# Mutating a nanobody against an LprI N-terminal domain protein

The target is the lysozyme inhibitor LprI N-terminal domain-containing protein from *Cognatiyoonia koreensis*.

Target sequence: MCSMRILLFVFLTAANPCFADLSSPEAQLRTFANCAGRLTAQLEFEWLMLDGNSAATQEQRQQIVDILNSMIPDGRGREVLAWRTDARAAQRGLLERAQFASDNTDAAWAKKAAARYLASCTAFLLS

Starting nanobody, numbered sequentially along the chain: QVQLVESGGGVVQTGDSLMLSCTVSGHTSSINIMGWFRQTPRKQREFVAAIIVRLNLLIYGNSVKGRFTVSRDNAKNMVYLRMNSLKPEDTAVYFCAVRLSRGLRFSRPEDYNYWGQGTQVTVSS

The predicted pose of the binder on its target:
Amino acid sequence: MCSMRILLFVFLTAANPCFADLSSPEAQLRTFANCAGRLTAQLEFEWLMLDGNSAATQEQRQQIVDILNSMIPDGRGREVLAWRTDARAAQRGLLERAQFASDNTDAAWAKKAAARYLASCTAFLLS
Amino acid sequence: QVQLVESGGGVVQTGDSLMLSCTVSGHTSSINIMGWFRQTPRKQREFVAAIIVRLNLLIYGNSVKGRFTVSRDNAKNMVYLRMNSLKPEDTAVYFCAVRLSRGLRFSRPEDYNYWGQGTQVTVSS
Repeated sequence: MCSMRILLFVFLTAANPCFADLSSPEAQLRTFANCAGRLTAQLEFEWLMLDGNSAATQEQRQQIVDILNSMIPDGRGREVLAWRTDARAAQRGLLERAQFASDNTDAAWAKKAAARYLASCTAFLLS
Repeated sequence: QVQLVESGGGVVQTGDSLMLSCTVSGHTSSINIMGWFRQTPRKQREFVAAIIVRLNLLIYGNSVKGRFTVSRDNAKNMVYLRMNSLKPEDTAVYFCAVRLSRGLRFSRPEDYNYWGQGTQVTVSS
């Protein structure tokens, strides 16, 4: 996990991974749902901004979504959709701050955070 | 090169279980995905199950999810498909296959580099 753990994380089970957690079937499901949401937000933002990278992002998203759909247990589809939706909103928020925040320090931080979350998702495709 | 030999096929009745084995030999260190496909005479090969090796992910087609289990034994270079609650619709020739190239697309037969000869599974009503 490349994200800095805050001391309060000792009491919280939440992880903020820079690298994906695949240690258990449950962690795998959460990771791929999170990544599906974040890649969807990235793709939608690239379309909105007319970014030339959208074809590559669409391919990455499709591979992650296909894996996710193949691992969802019967009866958990609604729960997984909620996780994807939350992750999509979180990533969209970072992308908007990176692009439009008036504070340059906040914008730079948001840009790096958005990139780190996406890198943790696309690492599966690179190796 | 990689060589694949399936075994364990046969004739069983609806509701039965069967385990298929695939012996994998040759240059196995570069294998990215170990997959199972099936084919009936008038259809394209259908994805059944796979192992994405590097990520240790087990993946299933919708028609077999909950009934079939894919696994492997690295020490023996074996890949298994345990098929439970078999139906007449599961009747097919089953193939094991491996993909060497990077990427996570698992369901397209054309992405797989080496194929076994197949083993017949027949499920009678």

All structures and binding effects described here are computed, and none comes from an experimental measurement.

## The CDR3 loop

The first round mutates binder phenylalanine 106 to tyrosine, and predicted binding is about the same. Phe106, in CDR3, rests against Asp66 and Ile67 on a target helix. Tyrosine, the same ring with an added hydroxyl, keeps Ile67 but leaves Asp66, and the whole nanobody shifts. Binder Leu55 trades target Leu22 and Phe124 for Gln28 and Phe32. Binder Arg54 loses its hydrogen bond to the backbone of target Phe124, while binder Arg99 gains one to the backbone of target Leu126. These gains and losses may roughly cancel, and phenylalanine stays.

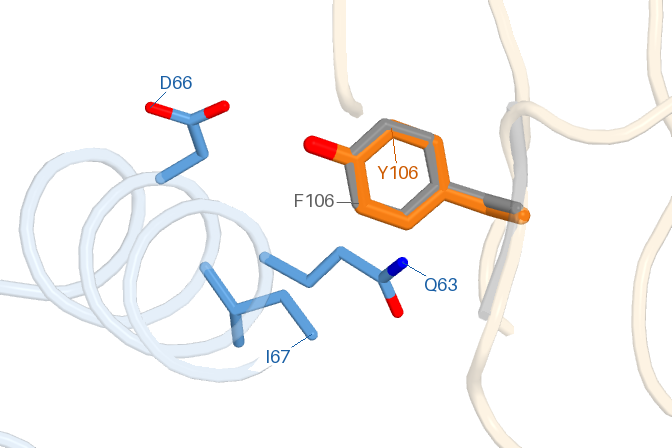
Phenylalanine 106 to tyrosine near target Gln63, Asp66 and Ile67, with the old binder laid onto the new pose and the old side chain in gray, the new one in orange and target residues in blue. These views use one predicted model apiece and draw its polar contacts as dashes; only those that persist from model to model count as bonds in the text.

Round 2 changes binder serine 101 to alanine, and the mutant is predicted to bind better. Neither residue at this CDR3 position makes a lasting contact with the target, so the contacts do not explain the gain. Removing the hydroxyl might influence the shape of the loop, but that is conjecture. The Ala101 variant becomes the best design so far.

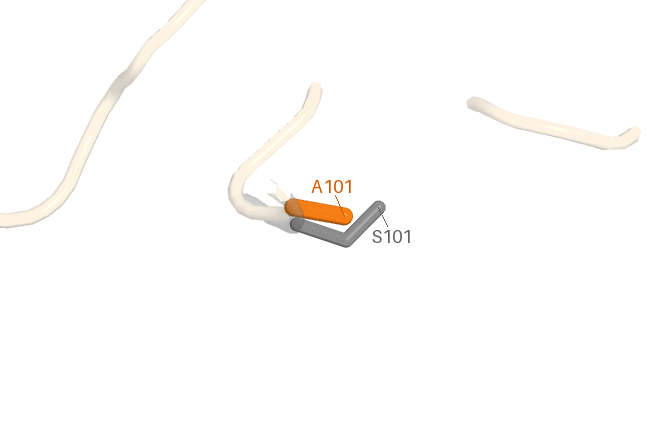
Serine 101 to alanine, with no target residue close enough to be drawn.

In round 3, mutating binder phenylalanine 106 to histidine gives a design that is predicted to bind worse. Histidine touches the same target residues as phenylalanine, Asp66 and Ile67. Its ring is smaller and more polar, and in this setting it gains no hydrogen bond to the target that could offset the cost of shielding it from water. That may account for the decline, and Phe106 is retained.

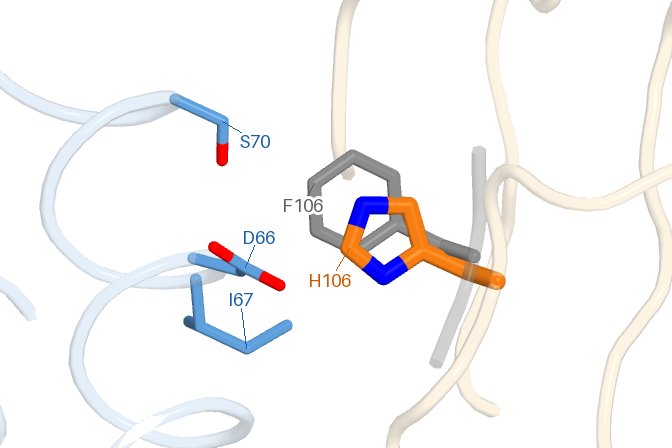
Phenylalanine 106 to histidine, with target Asp66, Ile67 and Ser70.

## Packing by CDR2 and CDR3

Round 4 takes binder leucine 55 to lysine, and predicted binding is far worse. Leu55, in CDR2, lies against the nonpolar side chains of target Leu22 and Phe124. With lysine, the complex cannot be modelled reliably, so no new contacts can be described. A likely reason is that a charged amine, which is costly to strip of water, suits this hydrophobic patch poorly. The mutation is discarded.

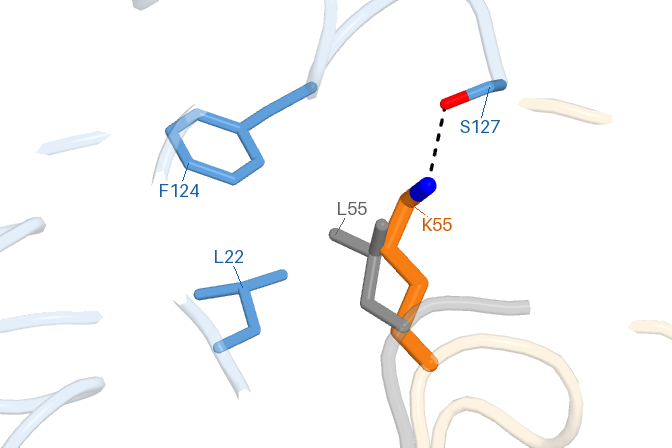
Leucine 55 to lysine, with target Leu22, Phe124 and Ser127.

With binder leucine 104 changed to threonine in round 5, the nanobody is predicted to bind worse. Leu104 reaches from CDR3 into a hydrophobic cluster of target Phe32, Ile67, Phe124 and Leu125, while its backbone forms a hydrogen bond with target Gln63. Threonine also bonds to Gln63 and still touches Ile67 and Leu125, but it loses both phenylalanines. Binder Ile59 comes away from target Ile67 as well. The shorter, more polar side chain appears to leave the site underfilled, and leucine remains.

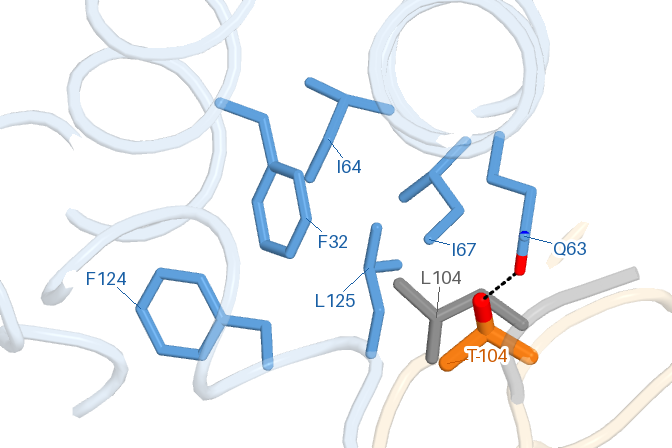
Leucine 104 to threonine among target Phe32, Gln63, Ile64, Ile67, Phe124 and Leu125.

Round 6 mutates binder serine 107 to leucine, which is predicted to improve binding. Ser107, in CDR3, has no consistent partner on the target, whereas the longer leucine reaches Asp66. Although aspartate is charged, the carbon part of its side chain offers some surface for packing. Elsewhere, binder framework residue Tyr60 gains a backbone-to-backbone hydrogen bond with target Ser70, and binder Ile59 loses contact with target Ile67. The benefit could come from the added packing, the new bond or both. The best design so far now carries Ala101 and Leu107.

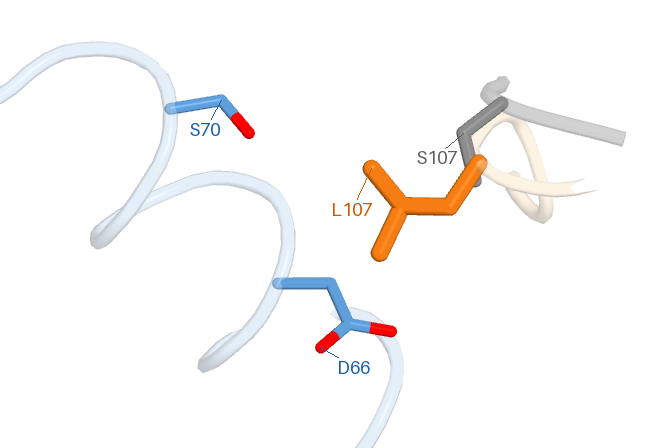
Serine 107 to leucine, with target Asp66 and Ser70.

## Charged residues of CDR3

In round 7, binder arginine 105 becomes glutamine, and the result is predicted to bind far worse. Arg105 forms a salt bridge with target Glu59 and leans against Gln63. Glutamine keeps both partners, but its link to Glu59 is a hydrogen bond with no pairing of opposite charges. In CDR2, binder Leu57 loses target Met71, and binder Arg54 comes against target Ser127. The lost charge pair may contribute, but because other contacts move too, the drop cannot be assigned to the salt bridge alone. Arginine is kept.

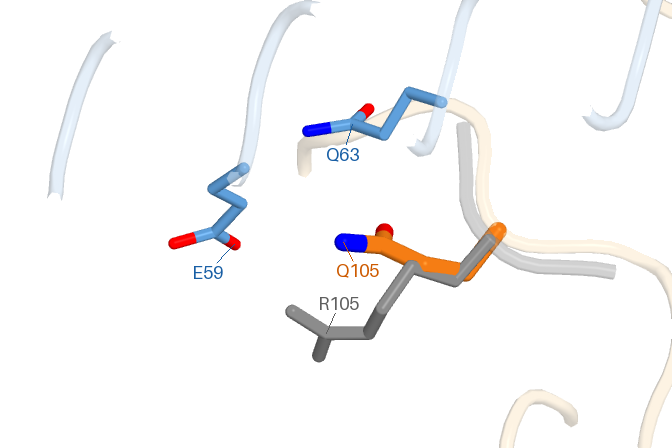
Arginine 105 to glutamine, with target Glu59 and Gln63.

Mutating binder glutamate 110 to serine in round 8 leaves predicted binding essentially unchanged. Neither side chain engages the target in a sustained way, and the only new contact is elsewhere, between binder Arg54 and target Ser127. The negative charge at this position seems to matter little to the interface. The best design so far keeps Glu110.

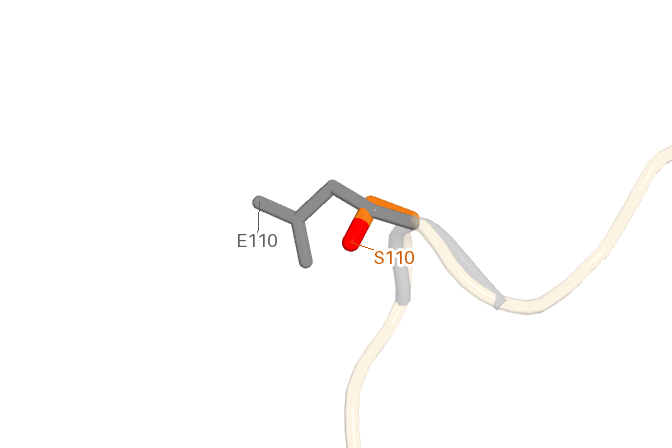
Glutamate 110 to serine, with no target residue near enough to be shown.

## Around target Ile67

Round 9 changes binder isoleucine 52 to leucine, and the design is predicted to bind about as well as before. Both residues at this CDR2 position sit against target Ile67. They are equally large and differ in where they branch, so the contact probably depends more on nonpolar bulk than on exact shape. Nearby, binder Arg54 gives up its hydrogen bond to the backbone of target Phe124 and touches Ser127. Ile52 stays in place.

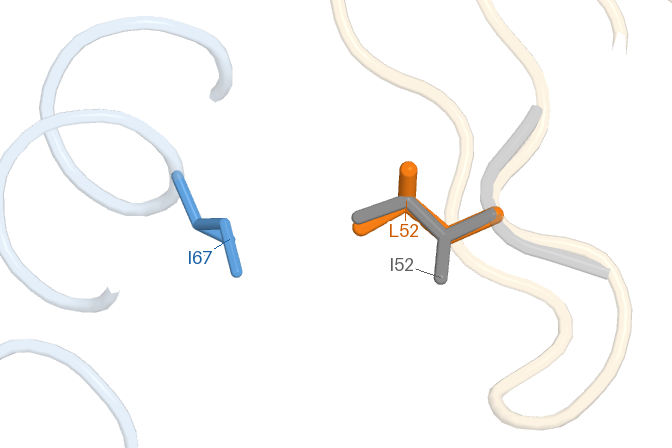
Isoleucine 52 to leucine beside target Ile67.

Round 10 again mutates binder phenylalanine 106 to histidine, and this time the nanobody is predicted to bind better. With Leu107 next to it, Phe106 already touches target Ser70 as well as Asp66 and Ile67. Histidine preserves the packing against Asp66 and Ile67 and forms a hydrogen bond to Ser70, which a phenyl ring is not equipped to do. Binder framework residue Lys65 also gains contact with target Ile72. Against these gains, binder Arg54 loses its bond to the backbone of target Phe124, and binder Leu57 loses target Met71.

The starting points of rounds 3 and 10 differ only at position 107, so the value of histidine depends on its neighbor. A reasonable inference is that Leu107 helps place the ring where its polarity can be put to use. His106 joins Ala101 and Leu107 in the best design so far.

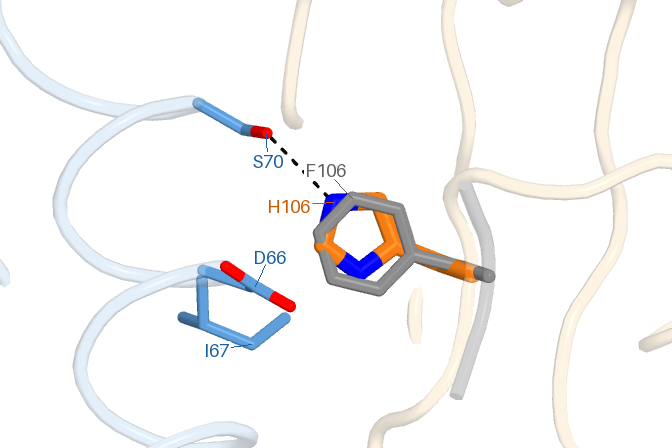
Phenylalanine 106 to histidine, shown with target Asp66, Ile67 and Ser70.

## Position 57 of CDR2

In round 11, changing binder leucine 57 to methionine makes no appreciable difference to predicted binding. Leu57 lies against target Gln28 and Phe32. The longer, more flexible methionine keeps both and also reaches Leu22 and Met71. Touching more of the target therefore need not improve a design, perhaps because the added contacts are loose or because a flexible chain pays more to be held still. The mutation is not adopted.

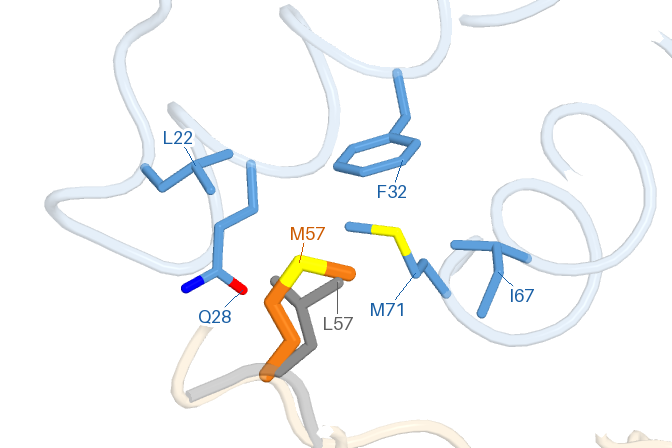
Leucine 57 to methionine, with target Leu22, Gln28, Phe32, Ile67 and Met71.

Round 12 shortens binder leucine 57 to valine, and predicted binding again holds level. Valine keeps target Gln28, loses Phe32 and picks up Met71. The backbone of binder Asn56 gains a hydrogen bond to target Gln28, and binder Ile59 returns to target Ile67. This site seems to accept nonpolar side chains of several sizes, with neighboring contacts adjusting around them. Leu57 is retained.

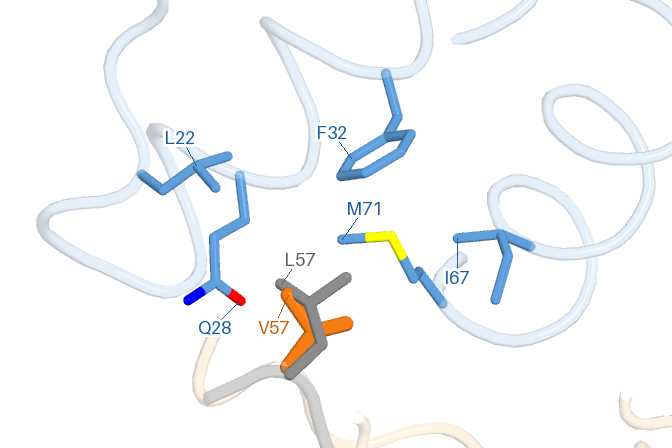
Leucine 57 to valine, with target Leu22, Gln28, Phe32, Ile67 and Met71.

## Near target Glu59, Ser127 and Asp66

When round 13 mutates binder arginine 105 to asparagine, predicted binding is much the same. The short asparagine stays against target Gln63 but gives up the salt bridge to Glu59 altogether. In this design, then, the charge pair appears dispensable. The contacts do not explain why glutamine fared so much worse in round 7. That round also preceded His106, so the difference could lie in the side chain or in its surroundings. The best design so far keeps Arg105.

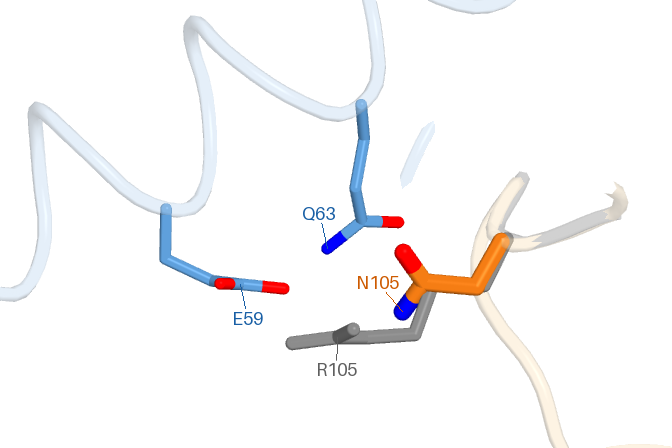
Arginine 105 to asparagine, with target Glu59 and Gln63.

Round 14 exchanges binder arginine 54 for lysine, and the mutant is predicted to bind neither better nor worse. By now Arg54, in CDR2, only grazes Leu126 and Ser127 at the end of the target chain, and lysine just brushes Ser127. The mutation conserves the positive charge and has little contact to disturb, which probably explains its neutrality. Arginine remains.

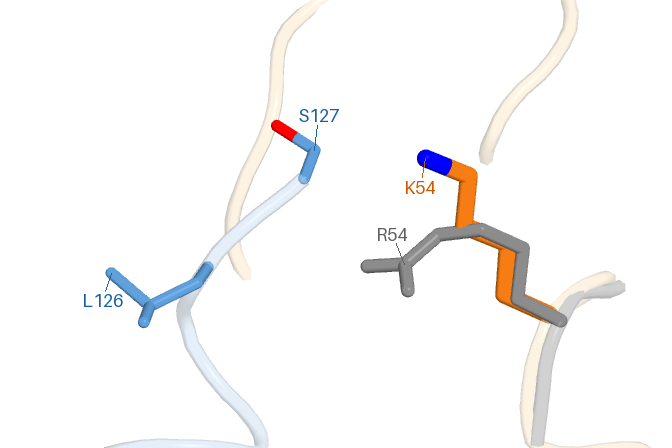
Arginine 54 to lysine, with target Leu126 and Ser127.

In round 15, binder leucine 107 is mutated to isoleucine, with no clear change in predicted binding. Isoleucine meets target Asp66 as leucine does, and binder Leu57 regains target Met71. Either branching pattern seems to supply the bulk that serine lacked. Leu107 is kept.

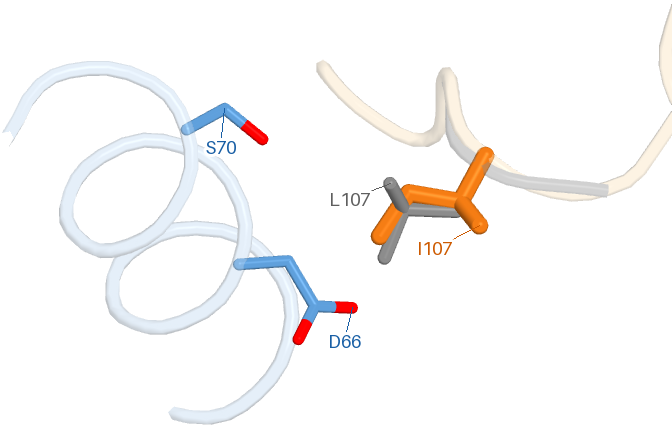
Leucine 107 to isoleucine, with target Asp66 and Ser70.

## What the target wants from a binder

The best design overall is the one from round 10. It carries serine 101 to alanine, serine 107 to leucine and phenylalanine 106 to histidine, all in CDR3. It is predicted to bind far better than the starting nanobody, and its interface is modelled with confidence.

Final sequence: QVQLVESGGGVVQTGDSLMLSCTVSGHTSSINIMGWFRQTPRKQREFVAAIIVRLNLLIYGNSVKGRFTVSRDNAKNMVYLRMNSLKPEDTAVYFCAVRLARGLRHLRPEDYNYWGQGTQVTVSS

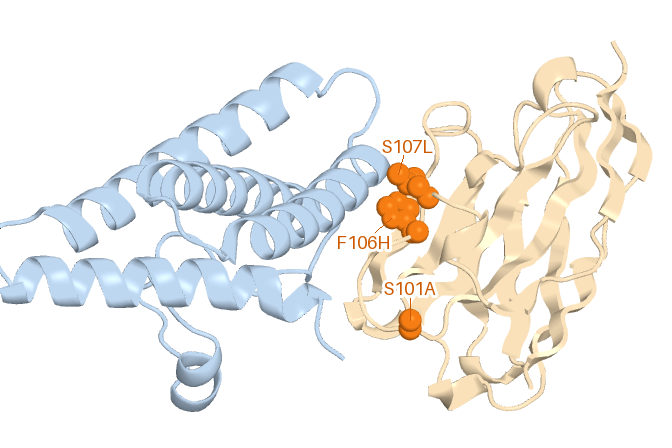
The whole final complex, with the target in pale blue, the binder in pale orange and the side chains that differ from the start as orange spheres.

The predictions favor a binder that covers the target's hydrophobic surface with nonpolar side chains. Binder Leu55 against target Leu22 and Phe124, and binder Leu104 against target Phe32, Ile67 and Leu125, appear to anchor the interface. There is more latitude at binder position 52, where isoleucine or leucine serves, and at 57, where leucine, methionine and valine perform alike.

Along the target helix bearing Asp66 and Ser70, the predictions favor a branched nonpolar residue at binder position 107, together with a histidine at 106 that can bond to Ser70. The binder's framework adds hydrogen bonds from Tyr60 to the backbone of target Ser70, and from Lys65 to the backbone of target Asn69 and Ile72. At binder position 105, arginine pairs with target Glu59, although asparagine does as well in the final setting. Alanine is preferred to serine at 101 for reasons the contacts do not reveal, and the mutations tried at 54 and 110 matter little.

The predictions argue against placing a charge such as lysine at binder position 55, a small polar residue such as threonine at 104, or glutamine at 105 in the setting where it was tried. They also disfavor histidine at 106 while its neighbor is still serine, so positions 106 and 107 are best chosen together.